# Fitting a nanobody to the helical face of a DUF2249 domain

The nanobody in this study covered a largely helical surface of a DUF2249 domain-containing protein from Pseudomonadota. Leucine and isoleucine side chains formed a nonpolar patch there, bordered by charged residues and by loops, one of them carrying adjacent prolines. All structures and binding outcomes described here were computed, not measured.

Target sequence: MKSDLTLDVCGLEPPEPLERVLEALSHLQQDQRLRMLIDREPRPLYRILVANDYLYSVDARPDYLYEITIWHKT

Starting nanobody: QVQLVESGGGLVQAGGSLRLSCAASGSIRSILLMGWYRQAPGKQREVVATSFGDDYIAYADSVKGRFTISRDNDKNTVDLQMNNLKPEDTADYYCRAIIALSRHYAGDYWGQGTQVTVSS

A model of the two together, with the target as the first chain:
Amino acid sequence: MKSDLTLDVCGLEPPEPLERVLEALSHLQQDQRLRMLIDREPRPLYRILVANDYLYSVDARPDYLYEITIWHKT
Amino acid sequence: QVQLVESGGGLVQAGGSLRLSCAASGSIRSILLMGWYRQAPGKQREVVATSFGDDYIAYADSVKGRFTISRDNDKNTVDLQMNNLKPEDTADYYCRAIIALSRHYAGDYWGQGTQVTVSS
Repeated sequence: MKSDLTLDVCGLEPPEPLERVLEALSHLQQDQRLRMLIDREPRPLYRILVANDYLYSVDARPDYLYEITIWHKT
Repeated sequence: QVQLVESGGGLVQAGGSLRLSCAASGSIRSILLMGWYRQAPGKQREVVATSFGDDYIAYADSVKGRFTISRDNDKNTVDLQMNNLKPEDTADYYCRAIIALSRHYAGDYWGQGTQVTVSS
């Protein structure tokens, strides 16, 4: 069982969070998940993920925190 | 394998224009990101302009209103139109792309760079 990859981009100014998550996805293996923590909803990201055969889930938390989990579509 | 090849750099007088082009070739399924970065002597590399997916573009504050990024998805190219060039725009300019090669693998690629020199 492989560990999830984690990415904390809270406090970063756009577009840096988007650059960092896409860079992390370039290292994501088929059986891994990426867990991203961000302090605003990254709406531009979702369209990119769907268009490029990724799946994701969104856990919206209090105080405008979001945990987005991303993995390869089977 | 993917290769990125930049072109269009050179010497130009302040106030002039240049157009940089970057072509991606190889096994390309889709492109998540293409963009331009630059590095001046003695400085850290910085983002200039980035195209994310199909419709989200971001520019560095220092180039807004002067530079325009554009993509041609049929040719897998990204261009940077640079207008009203200033001596502080002098740098090596690098193309970068994050490209899906398959449904299960994406890579992060950089070009070799092209020099832009803006003389006063």

Numbering ran sequentially along each chain, without an antibody convention. In the starting model, the binder's Leu32, Leu33, Phe52 and Ile98, drawn from all three binding loops (CDRs), gathered around target Leu22. Nearby, binder Arg29, Asp55 and Arg96 formed salt bridges with target Asp53, Arg47 and Glu23, respectively. Each round edited the parent sequence, meaning the best design up to that point, and was judged against it.

## The proline loop and the edges of the site

In round 1, swapping in A58Y and Y105H gave a stronger predicted binder. Binder Ala58 had touched only Pro15 of the target, whereas tyrosine lay against both Pro14 and Pro15. The binder's framework Val47 also reached Pro15, although its Thr50 lost a hydrogen bond to target Glu19. Aromatic rings stack well on proline, and binder His105 made no lasting contact, so the tyrosine was the likelier source of the gain. Both edits were carried forward.

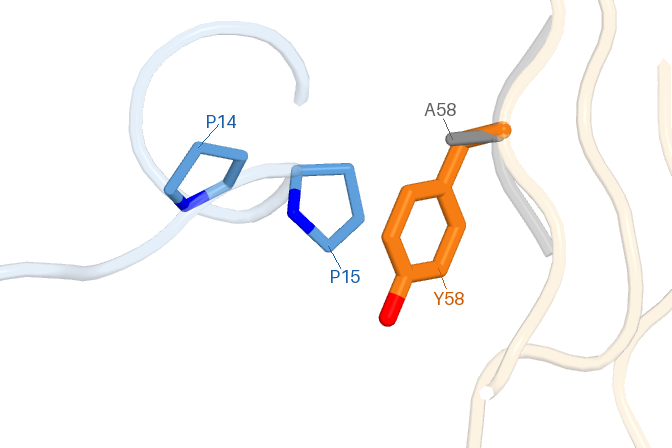
A58Y beside target Pro14 and Pro15, with the old side chain in gray, the new one in orange and target residues in blue. The close-ups each come from a single predicted structure, whose polar contacts are dashed; only those that persist from model to model count as bonds in the text.

The I31D and I98V variant of round 2 was predicted to bind less tightly than the parent sequence and was dropped. Binder Ile98 had rested on target Leu22 and Glu23, which the shorter valine only grazed. The new Asp31 brushed target Asn52, while binder Arg29 lost its salt bridge to target Asp53. Either thinner packing or an added negative charge near that acidic site could have been responsible.

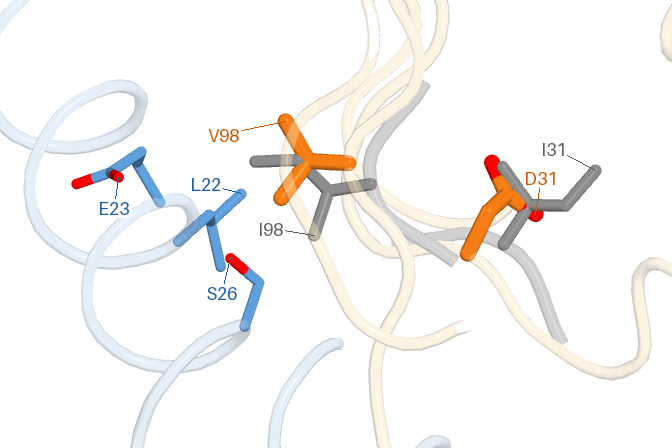
I98V and I31D, shown with target Leu22, Glu23 and Ser26.

The effect of Y58N and A106S in round 3 was to reduce predicted binding, and neither was kept. Asparagine retained target Pro15 but lost Pro14, while serine sat against target Ser26 as alanine had. The lost coverage of the prolines offered the simpler explanation.

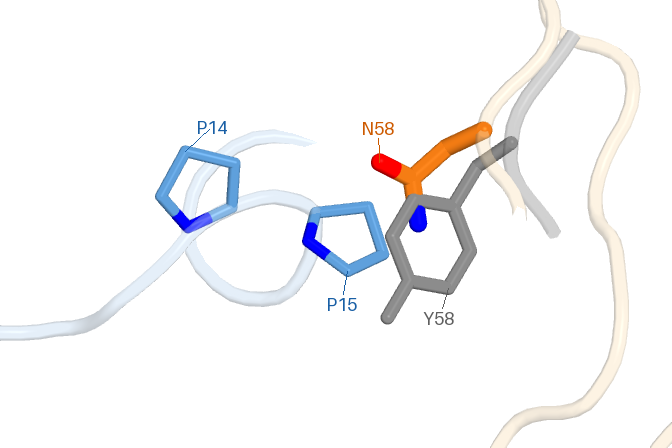
Y58N beside target Pro14 and Pro15.

Introducing R29Y and Y58A in round 4 left a weaker predicted binder, which was set aside. Binder Tyr29 made a hydrogen bond to target Asp53 in place of the salt bridge. The return to alanine gave up target Pro14 and restored the bond between binder Thr50 and target Glu19, mirroring round 1. Both edits plausibly carried a cost.

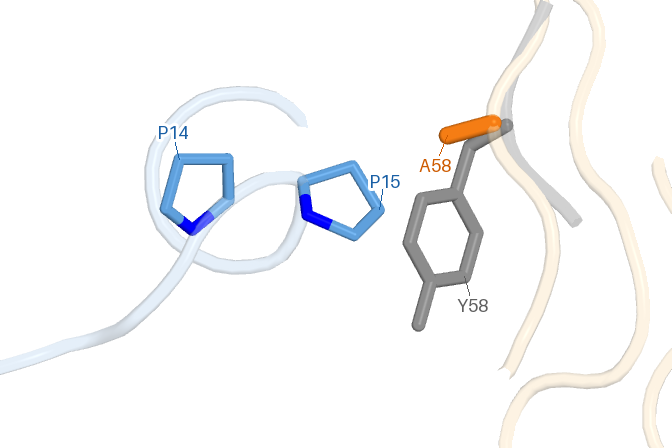
Y58A beside target Pro14 and Pro15.

In round 5, the Y58D and A106Q variant bound far less tightly than the parent sequence in the prediction and was discarded. The contacts did not explain so large a loss: aspartate still touched both target prolines, and glutamine added a hydrogen bond to target Tyr54. One possibility was the cost of stripping water from a carboxylate to press it against nonpolar rings.

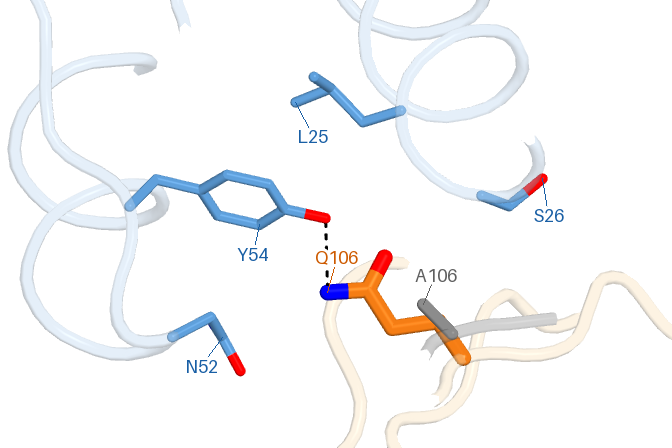
A106Q among target Leu25, Ser26, Asn52 and Tyr54.

## The nonpolar patch on the helices

What L33M and I99V did in round 6 was improve predicted binding, and both entered the parent sequence. Binder Leu33 had touched target Glu19 and Leu22, whereas methionine touched Leu22 alone. Binder position 99 had no consistent contact before or after. The flexible methionine may have fitted the patch more comfortably, but no new contact accounted for the gain.

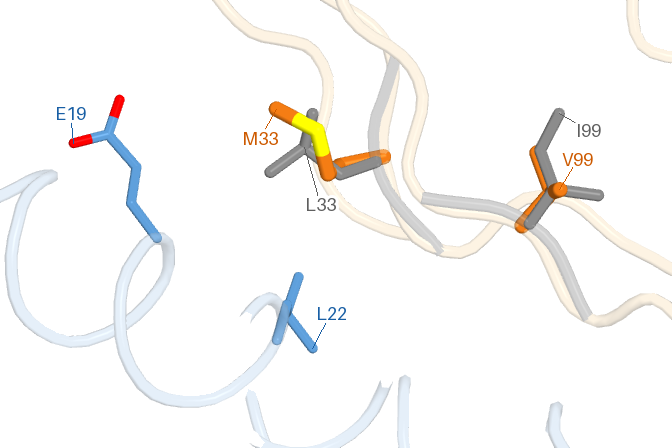
L33M and I99V, shown with target Glu19 and Leu22.

In round 7, I31H and G53M produced a much weaker predicted binder and were rejected. Binder Gly53 had scarcely reached target Ile48, and methionine lay against both Ile48 and Ala51. CDR1, however, loosened: His31 made no stable contact, and Arg29, Ser30 and Leu32 lost their respective interactions with target Asp53, Asn52 and Ile48. The added bulk may have displaced CDR1, or the histidine may have reshaped it.

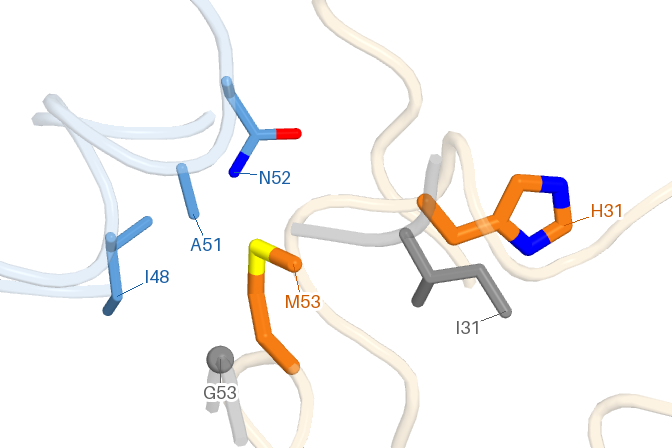
G53M and I31H, shown with target Ile48, Ala51 and Asn52.

## The polar rim and the C-terminal tail

The R96H and R103D variant of round 8 was expected to bind far less tightly than the parent sequence and went no further. Binder Arg96 had lightly touched target Glu19 and Glu23, and binder Arg103 had leaned on target Asp53. Neither replacement held a contact, and binder His104 lost its packing against target Gln30 and His72. Removing positive charge opposite these acidic residues probably weakened the attraction.

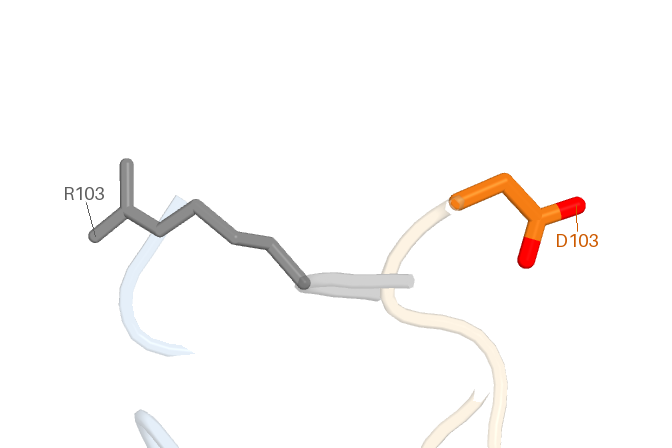
R103D, with the earlier binder laid onto the new pose and no target residue near enough to be drawn.

In round 9, the effect of A100K and R103Q was to improve predicted binding, and both were retained. Binder Ala100 had only skimmed target Asn52, whereas lysine lay along target Tyr54 and hydrogen-bonded to it. Glutamine preserved the contact with target Asp53, removed a positive charge from beside target Lys73, and hydrogen-bonded to the target backbone at Lys73 and Thr74. A neutral amide seemed well suited to a place between opposite charges, though either edit could have supplied the gain.

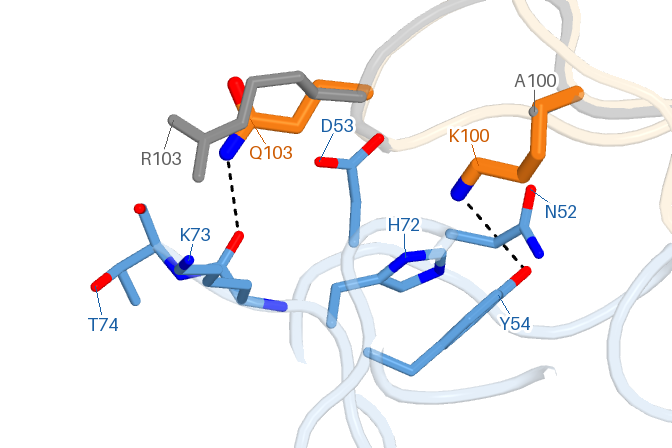
R103Q and A100K among target Asn52, Asp53, Tyr54, His72, Lys73 and Thr74.

Swapping in R96K and Q103H in round 10 left a weaker predicted binder, so the parent sequence stood. Locally both looked favorable: lysine formed a salt bridge with target Glu23, and histidine kept the backbone bonds while adding a hydrogen bond to target Asp53. Elsewhere, binder Leu32 and Asp55 lost packing against target Leu22 and Arg47, and binder Lys100 lost its bond to target Tyr54. These losses may have outweighed the new polar contacts.

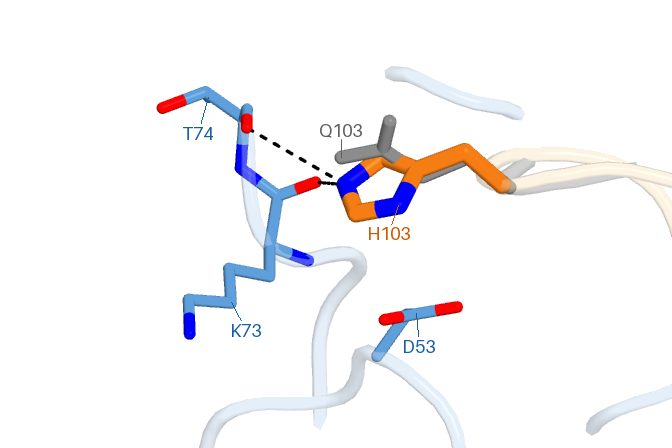
Q103H beside target Asp53, Lys73 and Thr74.

## The aromatic contacts and their CDR3 flank

In round 11, the F52S and R96E variant was predicted to bind far less tightly than the parent sequence and was dropped. It could not be placed reliably on the target, so its contacts were unknown. Binder Phe52 had spanned target Pro15, Leu18, Glu19 and Leu22, a surface too broad for serine. The new glutamate might also have been repelled by target Glu19 and Glu23.

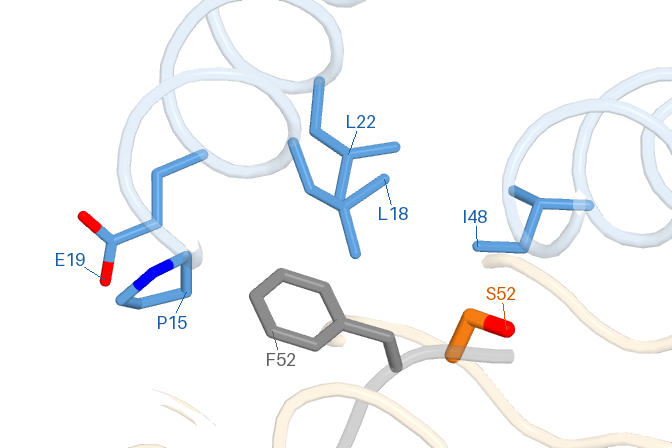
F52S, shown with target Pro15, Leu18, Glu19, Leu22 and Ile48.

Y58W and I98T, in round 12, did essentially nothing to predicted binding and were not adopted. Tryptophan covered target Pro14 and Pro15 as tyrosine had, consistent with a preference for an aromatic ring. Threonine maintained the contact with target Leu22. Unless the edits offset each other, binder position 98 tolerated a smaller residue, which cast some suspicion on I31D in round 2.

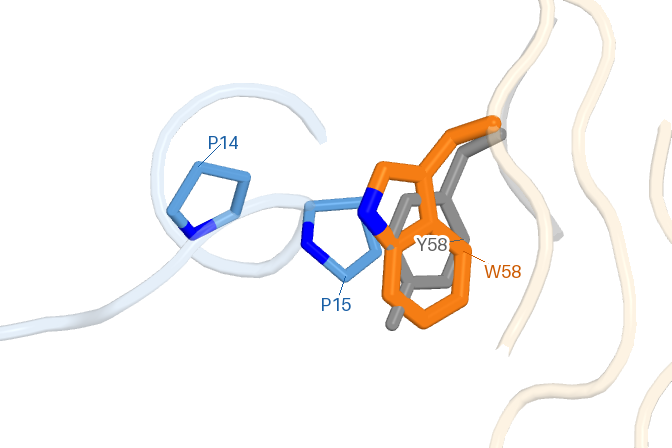
Y58W beside target Pro14 and Pro15.

Introducing K100N and H104E in round 13 gave a much weaker predicted binder, which was discarded. Asparagine kept the hydrogen bond to target Tyr54 but lacked the packing of the longer lysine. Glutamate still touched target Gln30 but lost histidine's contacts with target His72 and the Lys73 backbone. Binder Gln103 also lost its hold on target Asp53 and Thr74, suggesting that this stretch of CDR3 gripped the rim as a unit.

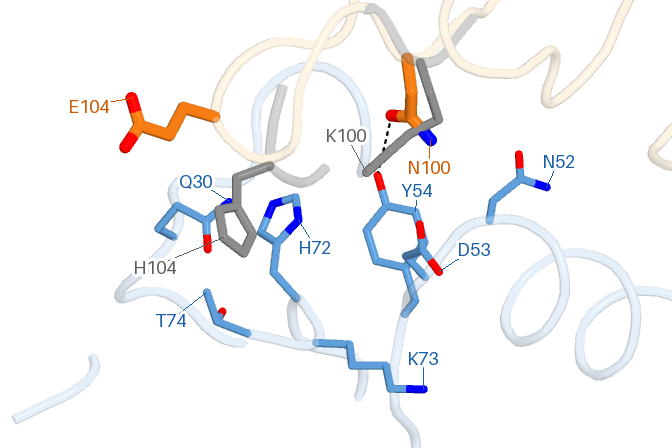
H104E and K100N, shown with target Gln30, Asp53, Tyr54, His72, Lys73 and Thr74.

The F52W and R96Y variant of round 14 was computed to bind far less tightly than the parent sequence and was rejected. Tryptophan reached the same target residues as phenylalanine, and tyrosine only grazed target Glu23. However, binder Met33 came away from target Leu22, binder Asp55 lost packing against target Arg47, and binder Lys100 lost its bond to target Tyr54. The larger ring may have crowded the interface, and losing arginine's charge may also have mattered.

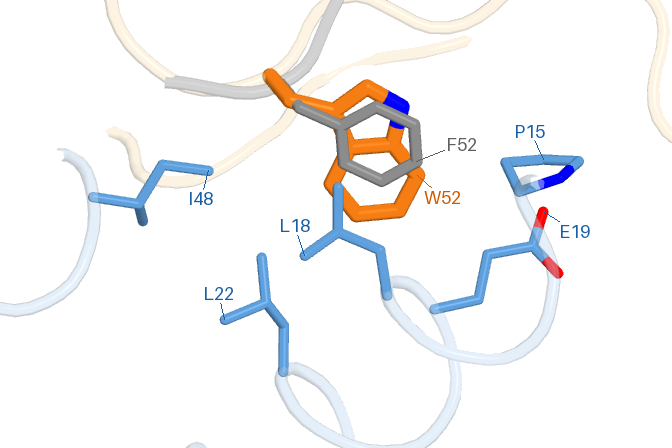
F52W among target Pro15, Leu18, Glu19, Leu22 and Ile48.

## Around target Glu19

In round 15, the effect of T50Y and G53V was to reduce predicted binding, and neither was kept. Where threonine and glycine had made only glancing contact, tyrosine pressed against target Pro15 and Glu19, and valine against target Ile48. New salt bridges appeared, but the binder's framework Tyr37 lost its hydrogen bond and packing with Glu19, and binder Met33 left target Leu22. The extra bulk apparently won its contacts at the expense of established ones.

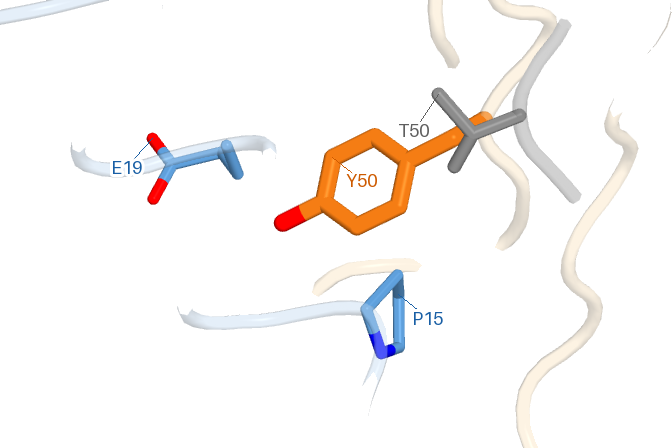
T50Y beside target Pro15 and Glu19.

Swapping in R29K and T50D in round 16 left a binder predicted to be about as good as the parent sequence, which stayed unchanged. Lysine preserved the salt bridge to target Asp53. Aspartate lay against target Glu19, bringing like charges together, and the contacts did not reveal why this carried no evident penalty.

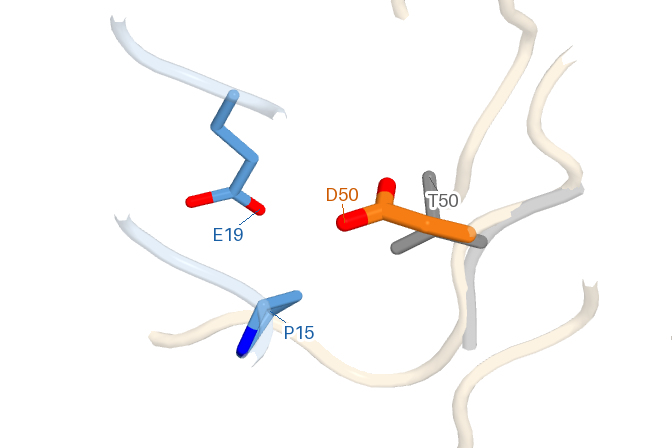
T50D beside target Pro15 and Glu19.

## The whole interface

The best design emerged from round 9 and carried L33M, A58Y, I99V, A100K, R103Q and Y105H. Its interface was modelled with confidence, and it was predicted to bind far better than the starting nanobody.

Final sequence: QVQLVESGGGLVQAGGSLRLSCAASGSIRSILMMGWYRQAPGKQREVVATSFGDDYIYYADSVKGRFTISRDNDKNTVDLQMNNLKPEDTADYYCRAIVKLSQHHAGDYWGQGTQVTVSS

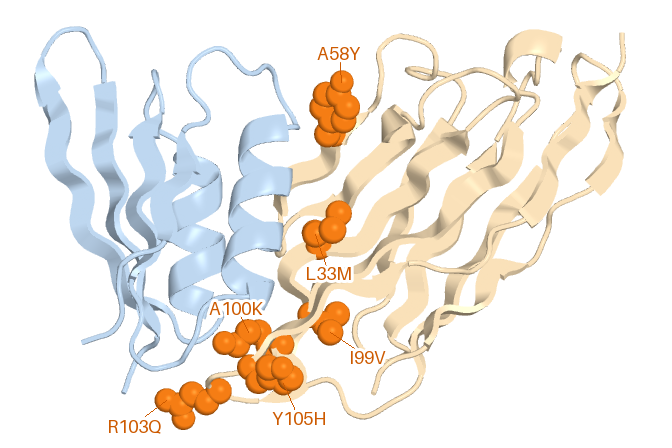
The final complex, with the target in pale blue, the binder in pale orange and the side chains that differ from the start as orange spheres.

Against this target, the predictions favored a nonpolar center with a polar rim. At the center, binder Phe52, Leu32, Met33 and Ile98 surrounded target Leu22, binder Tyr37 hydrogen-bonded to target Glu19, and tyrosine or tryptophan at binder position 58 covered the prolines. At the rim, the favored binders offered a positive residue at 29 for target Asp53, lysine at 100 for target Tyr54, and glutamine at 103 with histidine at 104 for the target's tail. They also kept arginine at 96, near the target's glutamates.

The predictions disfavored binders with a small or acidic residue at 58, serine or tryptophan at 52, added bulk at Gly53, an acid at 103 or 104, or a replacement for Ile31 or Arg96. Because edits came in pairs, each of these preferences remained an inference. More broadly, the predictions favored adding contacts at the edges of the site while preserving the packing around target Leu22.